The target was the N-terminal E2 ubiquitin-conjugating enzyme from Metazoa.

Target sequence: MFQPWQKRLMKEIKLLVTEPPKGVQLLEPPMTSDLRSLNITLFGAPNTLYDGEHFELQFQFNEHYPFHCPQVTFIGDNIPIHPHVYSNGHICLSTLSDDWTPALSISAICLSILSMLSSCKKKERPRDNAIYVKTCNKNPNKTHWWFHDDKI

Starting minibinder sequence: SRFERAYERLVRAAEERDPGRERRERRELARAARAEAREVRASGFPERRKRFLLRILEQMPTAPIGEVIFFYELFRAVASN

Folding the sequences together gives this model.
Amino acid sequence: MFQPWQKRLMKEIKLLVTEPPKGVQLLEPPMTSDLRSLNITLFGAPNTLYDGEHFELQFQFNEHYPFHCPQVTFIGDNIPIHPHVYSNGHICLSTLSDDWTPALSISAICLSILSMLSSCKKKERPRDNAIYVKTCNKNPNKTHWWFHDDKI
Amino acid sequence: SRFERAYERLVRAAEERDPGRERRERRELARAARAEAREVRASGFPERRKRFLLRILEQMPTAPIGEVIFFYELFRAVASN
């Protein structure tokens, strides 16, 4: 009936709804049983530059999850202004690339992104935002980050 | 519960490939889902969990049988402690 990767996702969804991490809410059930997409709302932590703000995060999965990192992007009209978040919603975070392991979860990714936002000292786009947005791969997992790592 | 029995009867009708019975059991599932929605609204669950559960109940009666099975399993998982 359901594949092993889908069964794992259903367990993660149950936990996100019944025991959500602070600042993380799964407000809508999956739209289809194939579990290819999931939208999660993140709420900015108190006493940070994002206090009182909320953002929509989209996860996209395939049959290689969790051995491959899901594609994770901010979506919608309110993409956070942050030095590691591009205006198209792409996120420069090592957890989503070189540091991904199958032991990580949707919850862990959300908390990593919230931690990234919470540590921000100045709201600004990456210095290469205009060029990146015009030239990037639509799937950020296929983007080569080597020139960005020189600044992290 | 009425909701559980309605679900089980619909799944059985689909497994037996009986379209007439399936249509009748979908109508009963719709009625049972509305009754279950009233129970969810009256529950002590946090409002966001209620919203999640209510959206499942709204979509279930008209969904393809594979989706009905998925939504029921998800509903039970989220509605349990």

Every structure and every effect on binding described here was computed rather than measured.

Predicted binding to the target after E73Q was about unchanged. In helix 4 of the binder, Glu73 had only grazed the target's Phe2 and Met10. The neutral glutamine settled against Phe2, while elsewhere the binder's Arg48 lost its contact with the target's Gln25. Removing the charge beside these nonpolar residues seemed to bring no net benefit, and the starting design remained the incumbent, the best design so far and the basis for the next mutant.

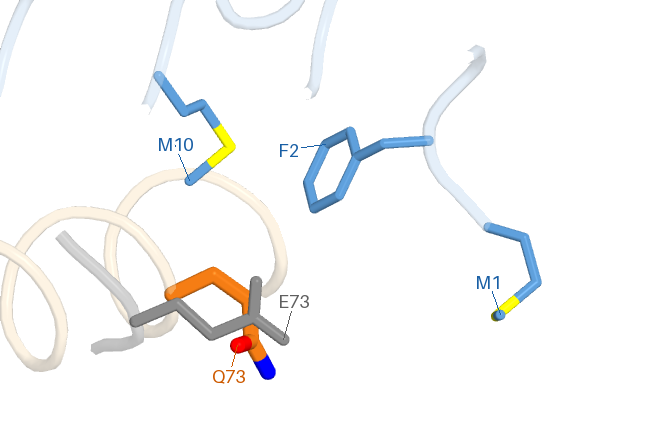
E73Q is shown with the old side chain in gray, the new one in orange, and the target's Met1, Phe2 and Met10 in blue. Throughout, dashed lines are the polar contacts of just the one model drawn; the description keeps to bonds found in a majority of the models.

In the presence of V78W, modelled binding appeared greatly diminished. The binder's Val78, also in helix 4, had rested against Val17 on a target helix. With tryptophan there, the complex could not be placed reliably, so no new contacts could be read. A plausible inference was that the large indole ring did not fit where two small valines had met. The replacement was dropped.

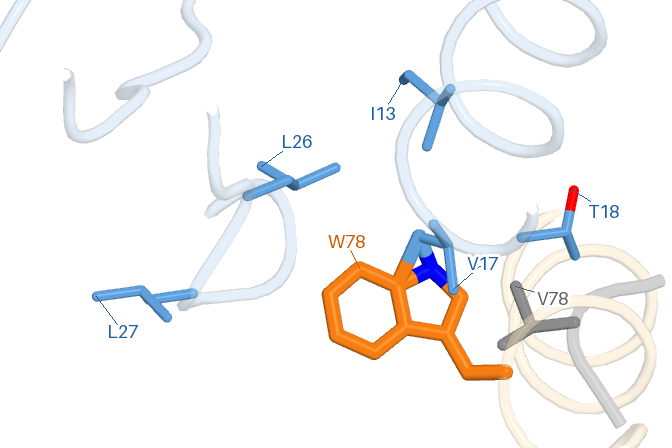
V78W is shown with the target's Ile13, Val17, Thr18, Leu26 and Leu27.

The computed verdict on R48L was that binding held steady. Arg48, in helix 3 of the binder, had lain against the target's loop residue Gln25, and leucine did the same. Arginine has a nonpolar stretch below its charged tip, so leucine can sometimes stand in for it, and here the charge appeared dispensable. With nothing gained, the incumbent stayed.

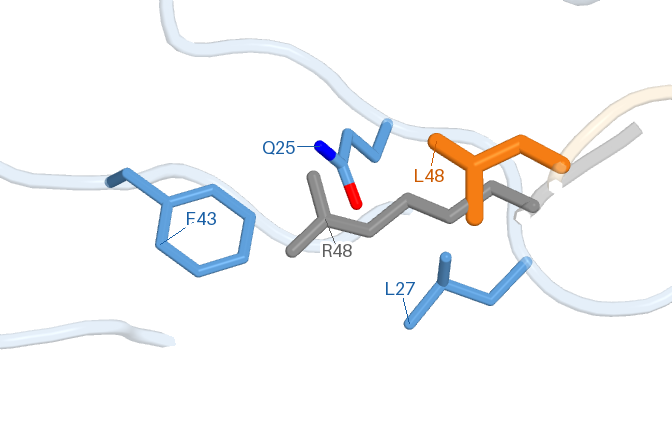
R48L is shown with the target's Gln25, Leu27 and Phe43.

F52H was predicted to make the binder bind the target worse. From helix 3, Phe52 had reached across the target's Val17, Leu26, Glu28 and Pro29, touching both a helix and the loop after it. The histidine mutant gave no dependable bound arrangement. Histidine keeps a flat ring but is smaller and more polar, which probably suited this largely nonpolar patch less well. Phe52 was retained.

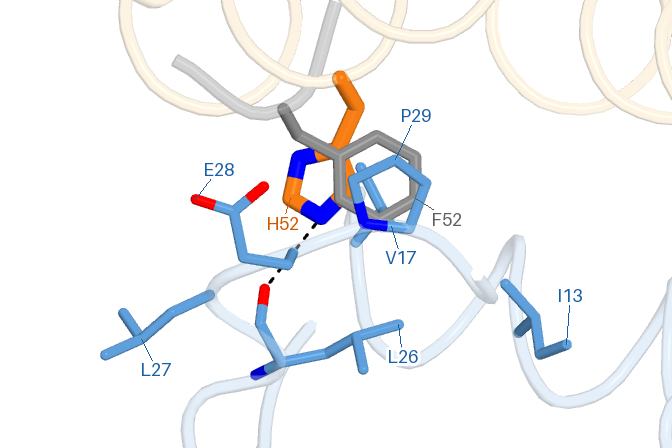
F52H is shown with the target's Ile13, Val17 and Leu26 through Pro29.

In this model, I56V appeared to leave the binder no better or worse at binding the target. Ile56, a turn along helix 3 from Phe52, had touched the target's Pro29, and valine preserved that contact. Both side chains are branched and nonpolar, and the extra carbon of isoleucine apparently added little. The incumbent kept Ile56.

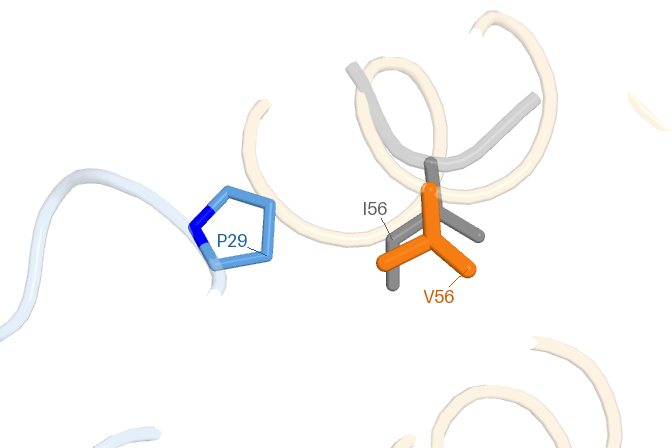
I56V is shown with the target's Pro29.

Predicted binding after F52I was reduced. The binder's Ile52 still met the target's Val17, Glu28 and Pro29 but no longer reached Leu26. The binder's Arg48 and Ile56 also came away from the target's Gln25 and Pro29, respectively. Nonpolar character alone thus seemed insufficient, perhaps because a shorter, branched side chain could not span the same surface as a phenyl ring. The mutant was set aside.

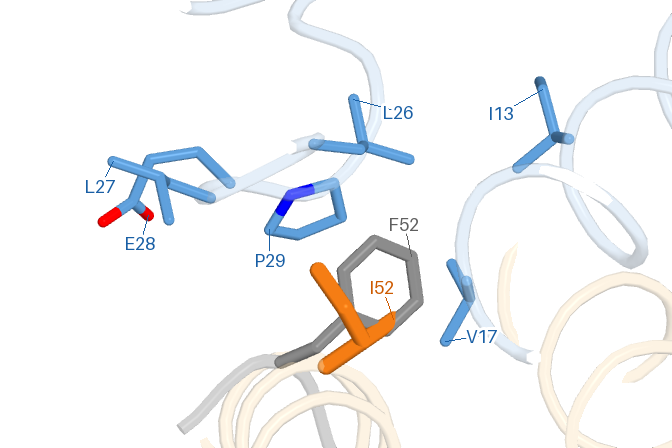
F52I is shown with the target's Ile13, Val17 and Leu26 through Pro29.

With I56R/L74W/V78L, modelled binding appeared sharply diminished. In the incumbent, Ile56, Leu74 and Val78 had made nonpolar contacts with the target's Pro29, Pro30 and Val17, respectively. No trustworthy complex emerged for the mutant. The new charge in helix 3 or the added bulk in helix 4 could have been responsible, but the loss could not be assigned to any one replacement. None was carried forward.

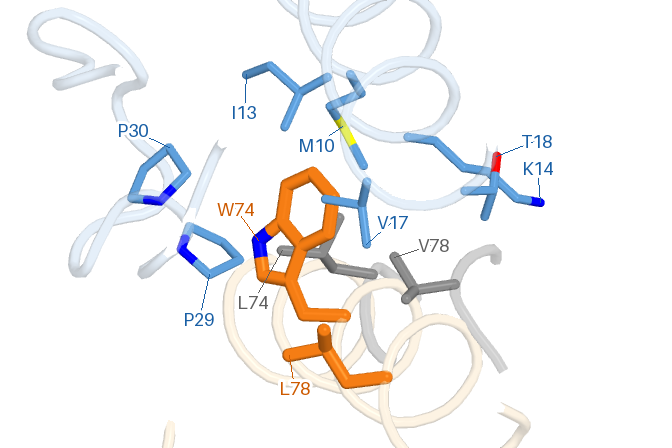
L74W and V78L are shown with target residues including Met10, Ile13, Val17 and Pro30.

For L74K, the computed verdict was much worse binding. The binder's Leu74 had sat against the target's Pro30, whereas the lysine mutant had no clearly defined position on the target. Burying a charged group costs it favorable interactions with water, and a proline ring offers no opposite charge in return. That penalty was a likely cause, and Leu74 stayed.

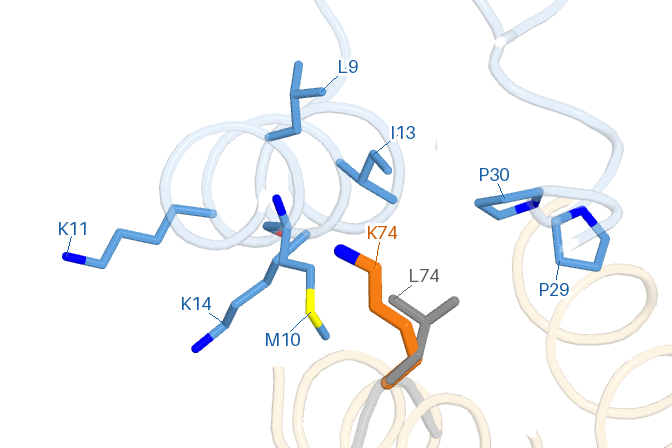
L74K is laid onto the incumbent's pose, with target residues including Met10, Ile13, Lys14 and Pro30.

F52L made the binder a poorer partner for the target in the prediction. Like isoleucine, leucine at binder position 52 kept the target's Val17, Glu28 and Pro29 and lost Leu26, but this time no contacts were lost elsewhere. The shared result strengthened the inference that the reach and flat face of phenylalanine mattered. The incumbent was unchanged.

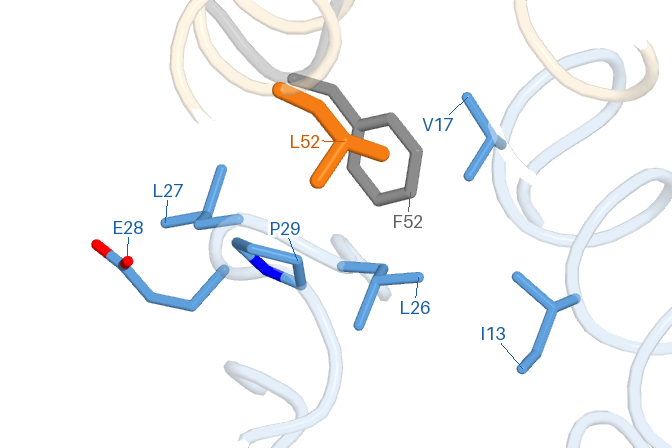
F52L is shown with the target's Ile13, Val17 and Leu26 through Pro29.

In this model, V78F appeared to leave the binder worse at binding the target. The binder's Val78 had touched the target's Val17, but the mutant complex was too uncertain to show what phenylalanine did. Taken with the tryptophan result, this suggested limited room for an aromatic ring, with the larger ring faring worse. Valine was kept.

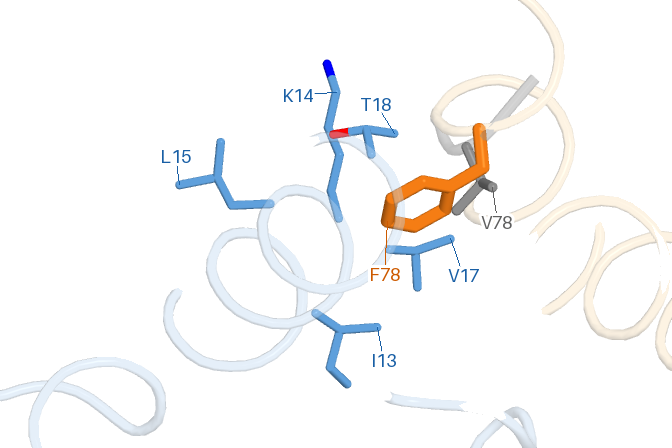
V78F is laid onto the incumbent's pose, with the target's Ile13, Lys14, Leu15, Val17 and Thr18.

Predicted binding after I56V/F70E/L74E was greatly reduced. Phe70, in helix 4 of the binder, had covered the target's Phe2, Met10, Pro30, Ser33 and Leu35, while the binder's Ile56 and Leu74 had met the target's Pro29 and Pro30. The mutant could not be positioned with any certainty. Because I56V had been tolerated alone, suspicion fell on the glutamates facing a mostly nonpolar surface, although their effects could not be separated. The incumbent stood.

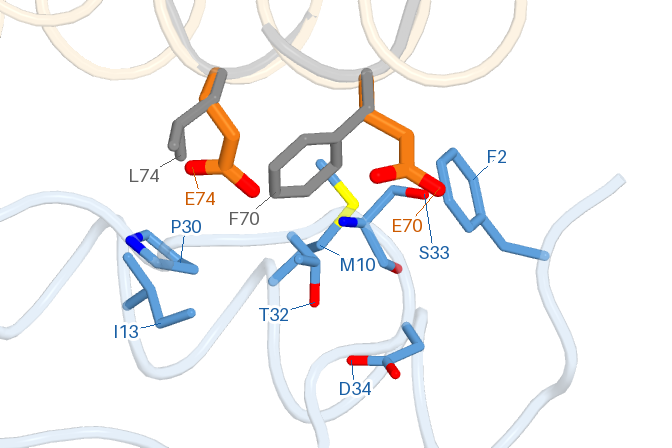
F70E and L74E are laid onto the incumbent's pose, with target residues including Phe2, Met10, Ile13 and Pro30.

In the presence of A77D, modelled binding appeared unaffected. Ala77, in helix 4 of the binder, had touched the target's Lys14. Aspartate kept that contact but formed no salt bridge, a reminder that neighboring opposite charges do not necessarily pair. The binder's Arg48 also shifted from the target's Gln25 to Pro20. The replacement was not adopted.

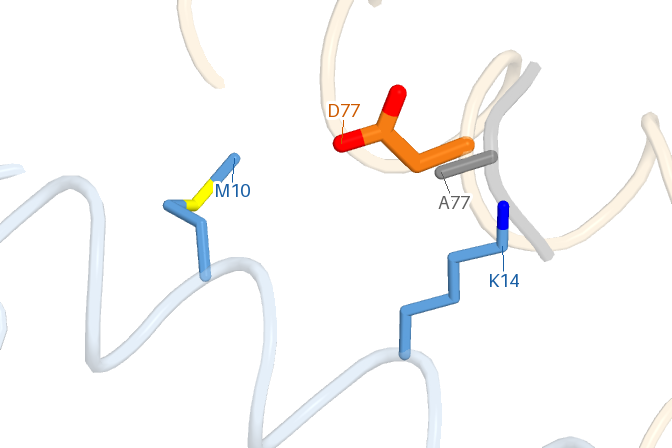
A77D is shown with the target's Met10 and Lys14.

The computed verdict on F52Q was far worse binding. No reliable complex remained to compare with the contacts that the binder's Phe52 had made on the target's Val17, Leu26, Glu28 and Pro29. Glutamine is neither aromatic nor hydrophobic, which may explain why it cost more than histidine, isoleucine or leucine, each of which kept one of those properties. Phe52 again stayed.

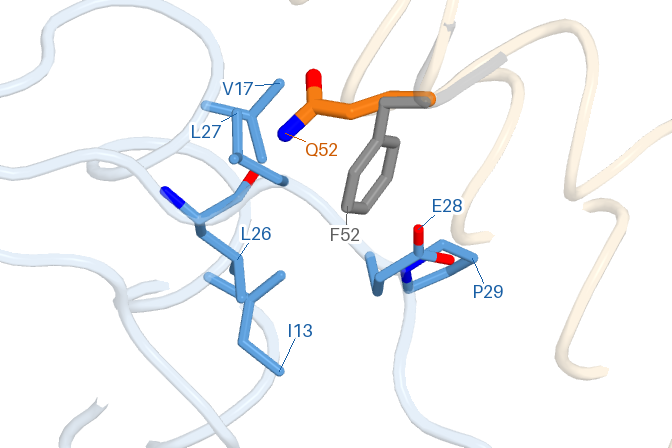
F52Q is laid onto the incumbent's pose, with the target's Ile13, Val17 and Leu26 through Pro29.

A77L was predicted to make the binder bind the target far better. Where alanine had reached only the target's Lys14, leucine also reached Met10, a turn away on the same helix. The binder's Phe52 additionally gained contact with the target's Ile13. Leucine probably filled spare room between the methionine and the hydrocarbon stem of the lysine, a setting that aspartate had not exploited. This mutant became the incumbent.

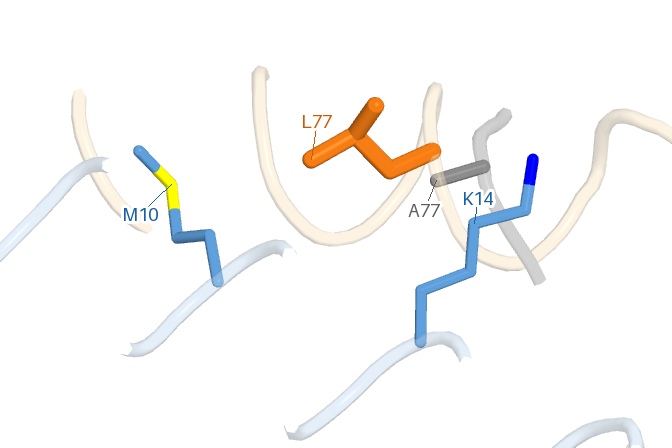
A77L is shown with the target's Met10 and Lys14.

In this model, adding E67S/F71G/E73A appeared to leave the binder better at binding the target. All three replacements shortened side chains in helix 4. Glu67 had leaned on the target's Thr32 and Leu35, whereas serine kept Thr32 and hydrogen-bonded to the backbone of Met31, Thr32 and Ser33. The binder's Phe71 had covered the target's Pro30, Thr32 and Leu35, whereas glycine only brushed Met31. At binder position 73, alanine kept the target's Phe2 and gave up Met10.

Elsewhere, the binder's Ile56 and Gln59 gained contact with the target's Met31, and its Leu74 with the target's Pro30. The binder's Arg51 lost a salt bridge to the target's Glu28, and its Phe52 left the target's Ile13. Smaller side chains may have let the target loop settle closer, but no single replacement could be credited. All three joined A77L in the new incumbent.

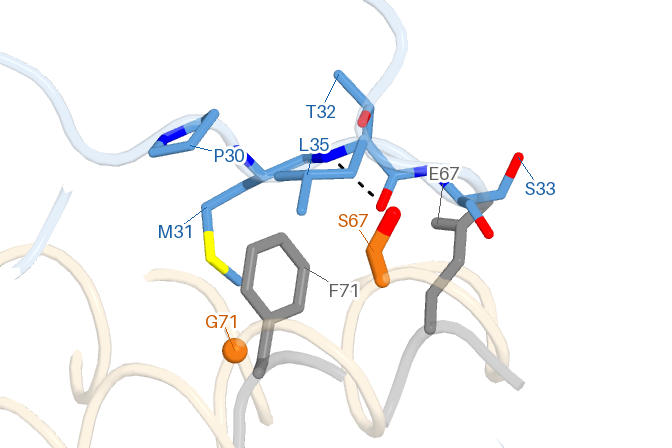
E67S and F71G are shown with the target's Pro30, Met31, Thr32, Ser33 and Leu35.

Predicted binding after S67T was essentially unchanged. Threonine rested against the target's Met31 and Thr32 without the backbone hydrogen bonds that serine had made, and the binder's Arg48 lost contact with the target's Pro20. Either the new packing offset these losses or those bonds had contributed little. The incumbent kept Ser67.

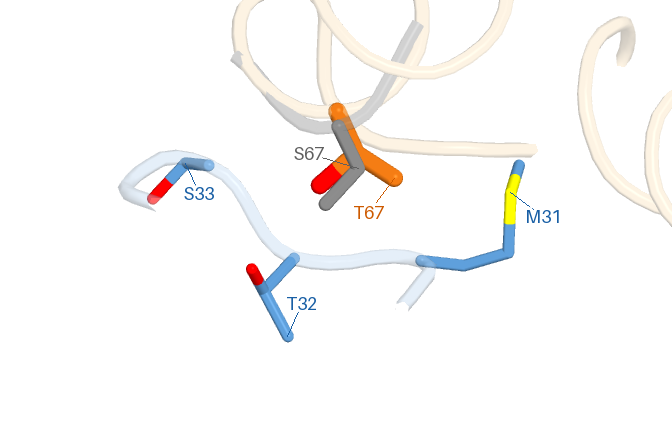
S67T is shown with the target's Met31, Thr32 and Ser33.

In the presence of F70L, modelled binding appeared enhanced. The incumbent's Phe70 had contacted the target's Phe2, Gln6, Ser33, Asp34 and Leu35, and leucine exchanged Gln6 and Ser33 for the nonpolar Met31. The binder's Phe52 regained the target's Ile13, and its Arg51 met the target's Leu27, although its Ser67 lost the hydrogen bonds to the target's Thr32 and Ser33. Leucine plausibly fitted this loop better while keeping the contact hydrophobic, and the replacement was carried forward.

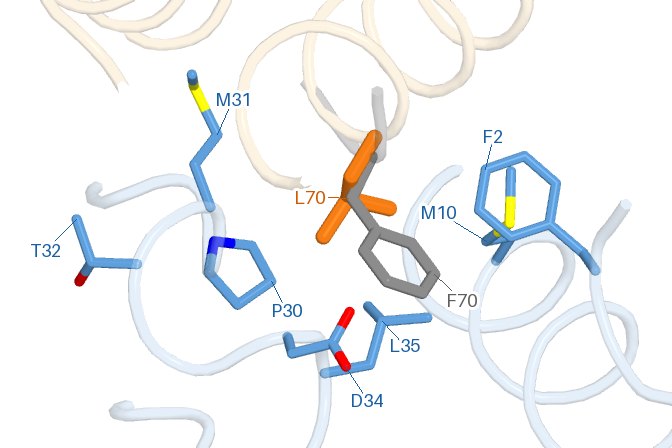
F70L is shown with target residues including Phe2, Met31, Asp34 and Leu35.

The best design overall carried E67S/F70L/F71G/E73A/A77L. It was predicted to bind far better than the starting design, and its interface was modelled with confidence.

Final sequence: SRFERAYERLVRAAEERDPGRERRERRELARAARAEAREVRASGFPERRKRFLLRILEQMPTAPIGSVILGYALFRLVASN

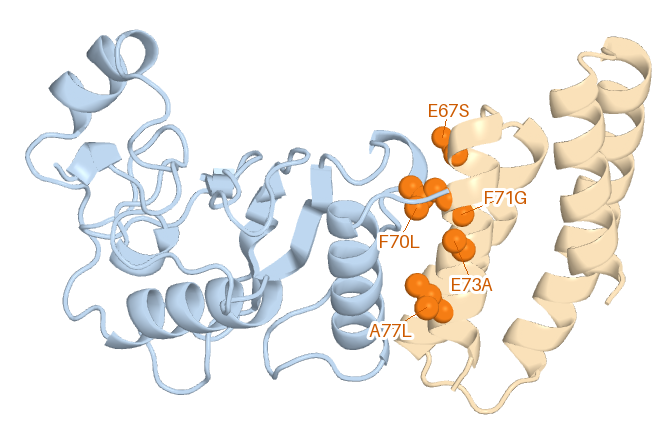
The whole final complex is shown with the target in pale blue, the binder in pale orange, and the side chains that differ from the start as orange spheres.

The predictions favored a binder that laid well-fitted nonpolar side chains from helices 3 and 4 across the target's Met10, Ile13 and Val17 and the stretch from Leu26 to Leu35. At binder position 52, phenylalanine outperformed every alternative tried. Leucine was favored at binder position 77, against the target's Met10 and Lys14, and at 74, against the target's Met10, Ile13 and Pro30. It was also favored at 70, at least once the neighboring side chains had been shortened. Binder position 78 did best with the compact valine, while 56 accepted isoleucine or valine.

Around this core, the predictions favored small residues at binder positions 67, 71 and 73 as a group, with serine or threonine serving about equally at 67. Position 48 tolerated the loss of its charge. The binder's Arg55 and Gln59 supplied a salt bridge and a hydrogen bond to the target's Glu28, and its Ser80 a hydrogen bond to the target's Lys14, though none of these was tested by replacement. The choices to avoid, by these predictions, were smaller or more polar residues at binder position 52, aromatic bulk at 78, and charge in the nonpolar core, whether lysine at 74 or glutamates at 70 and 74 together.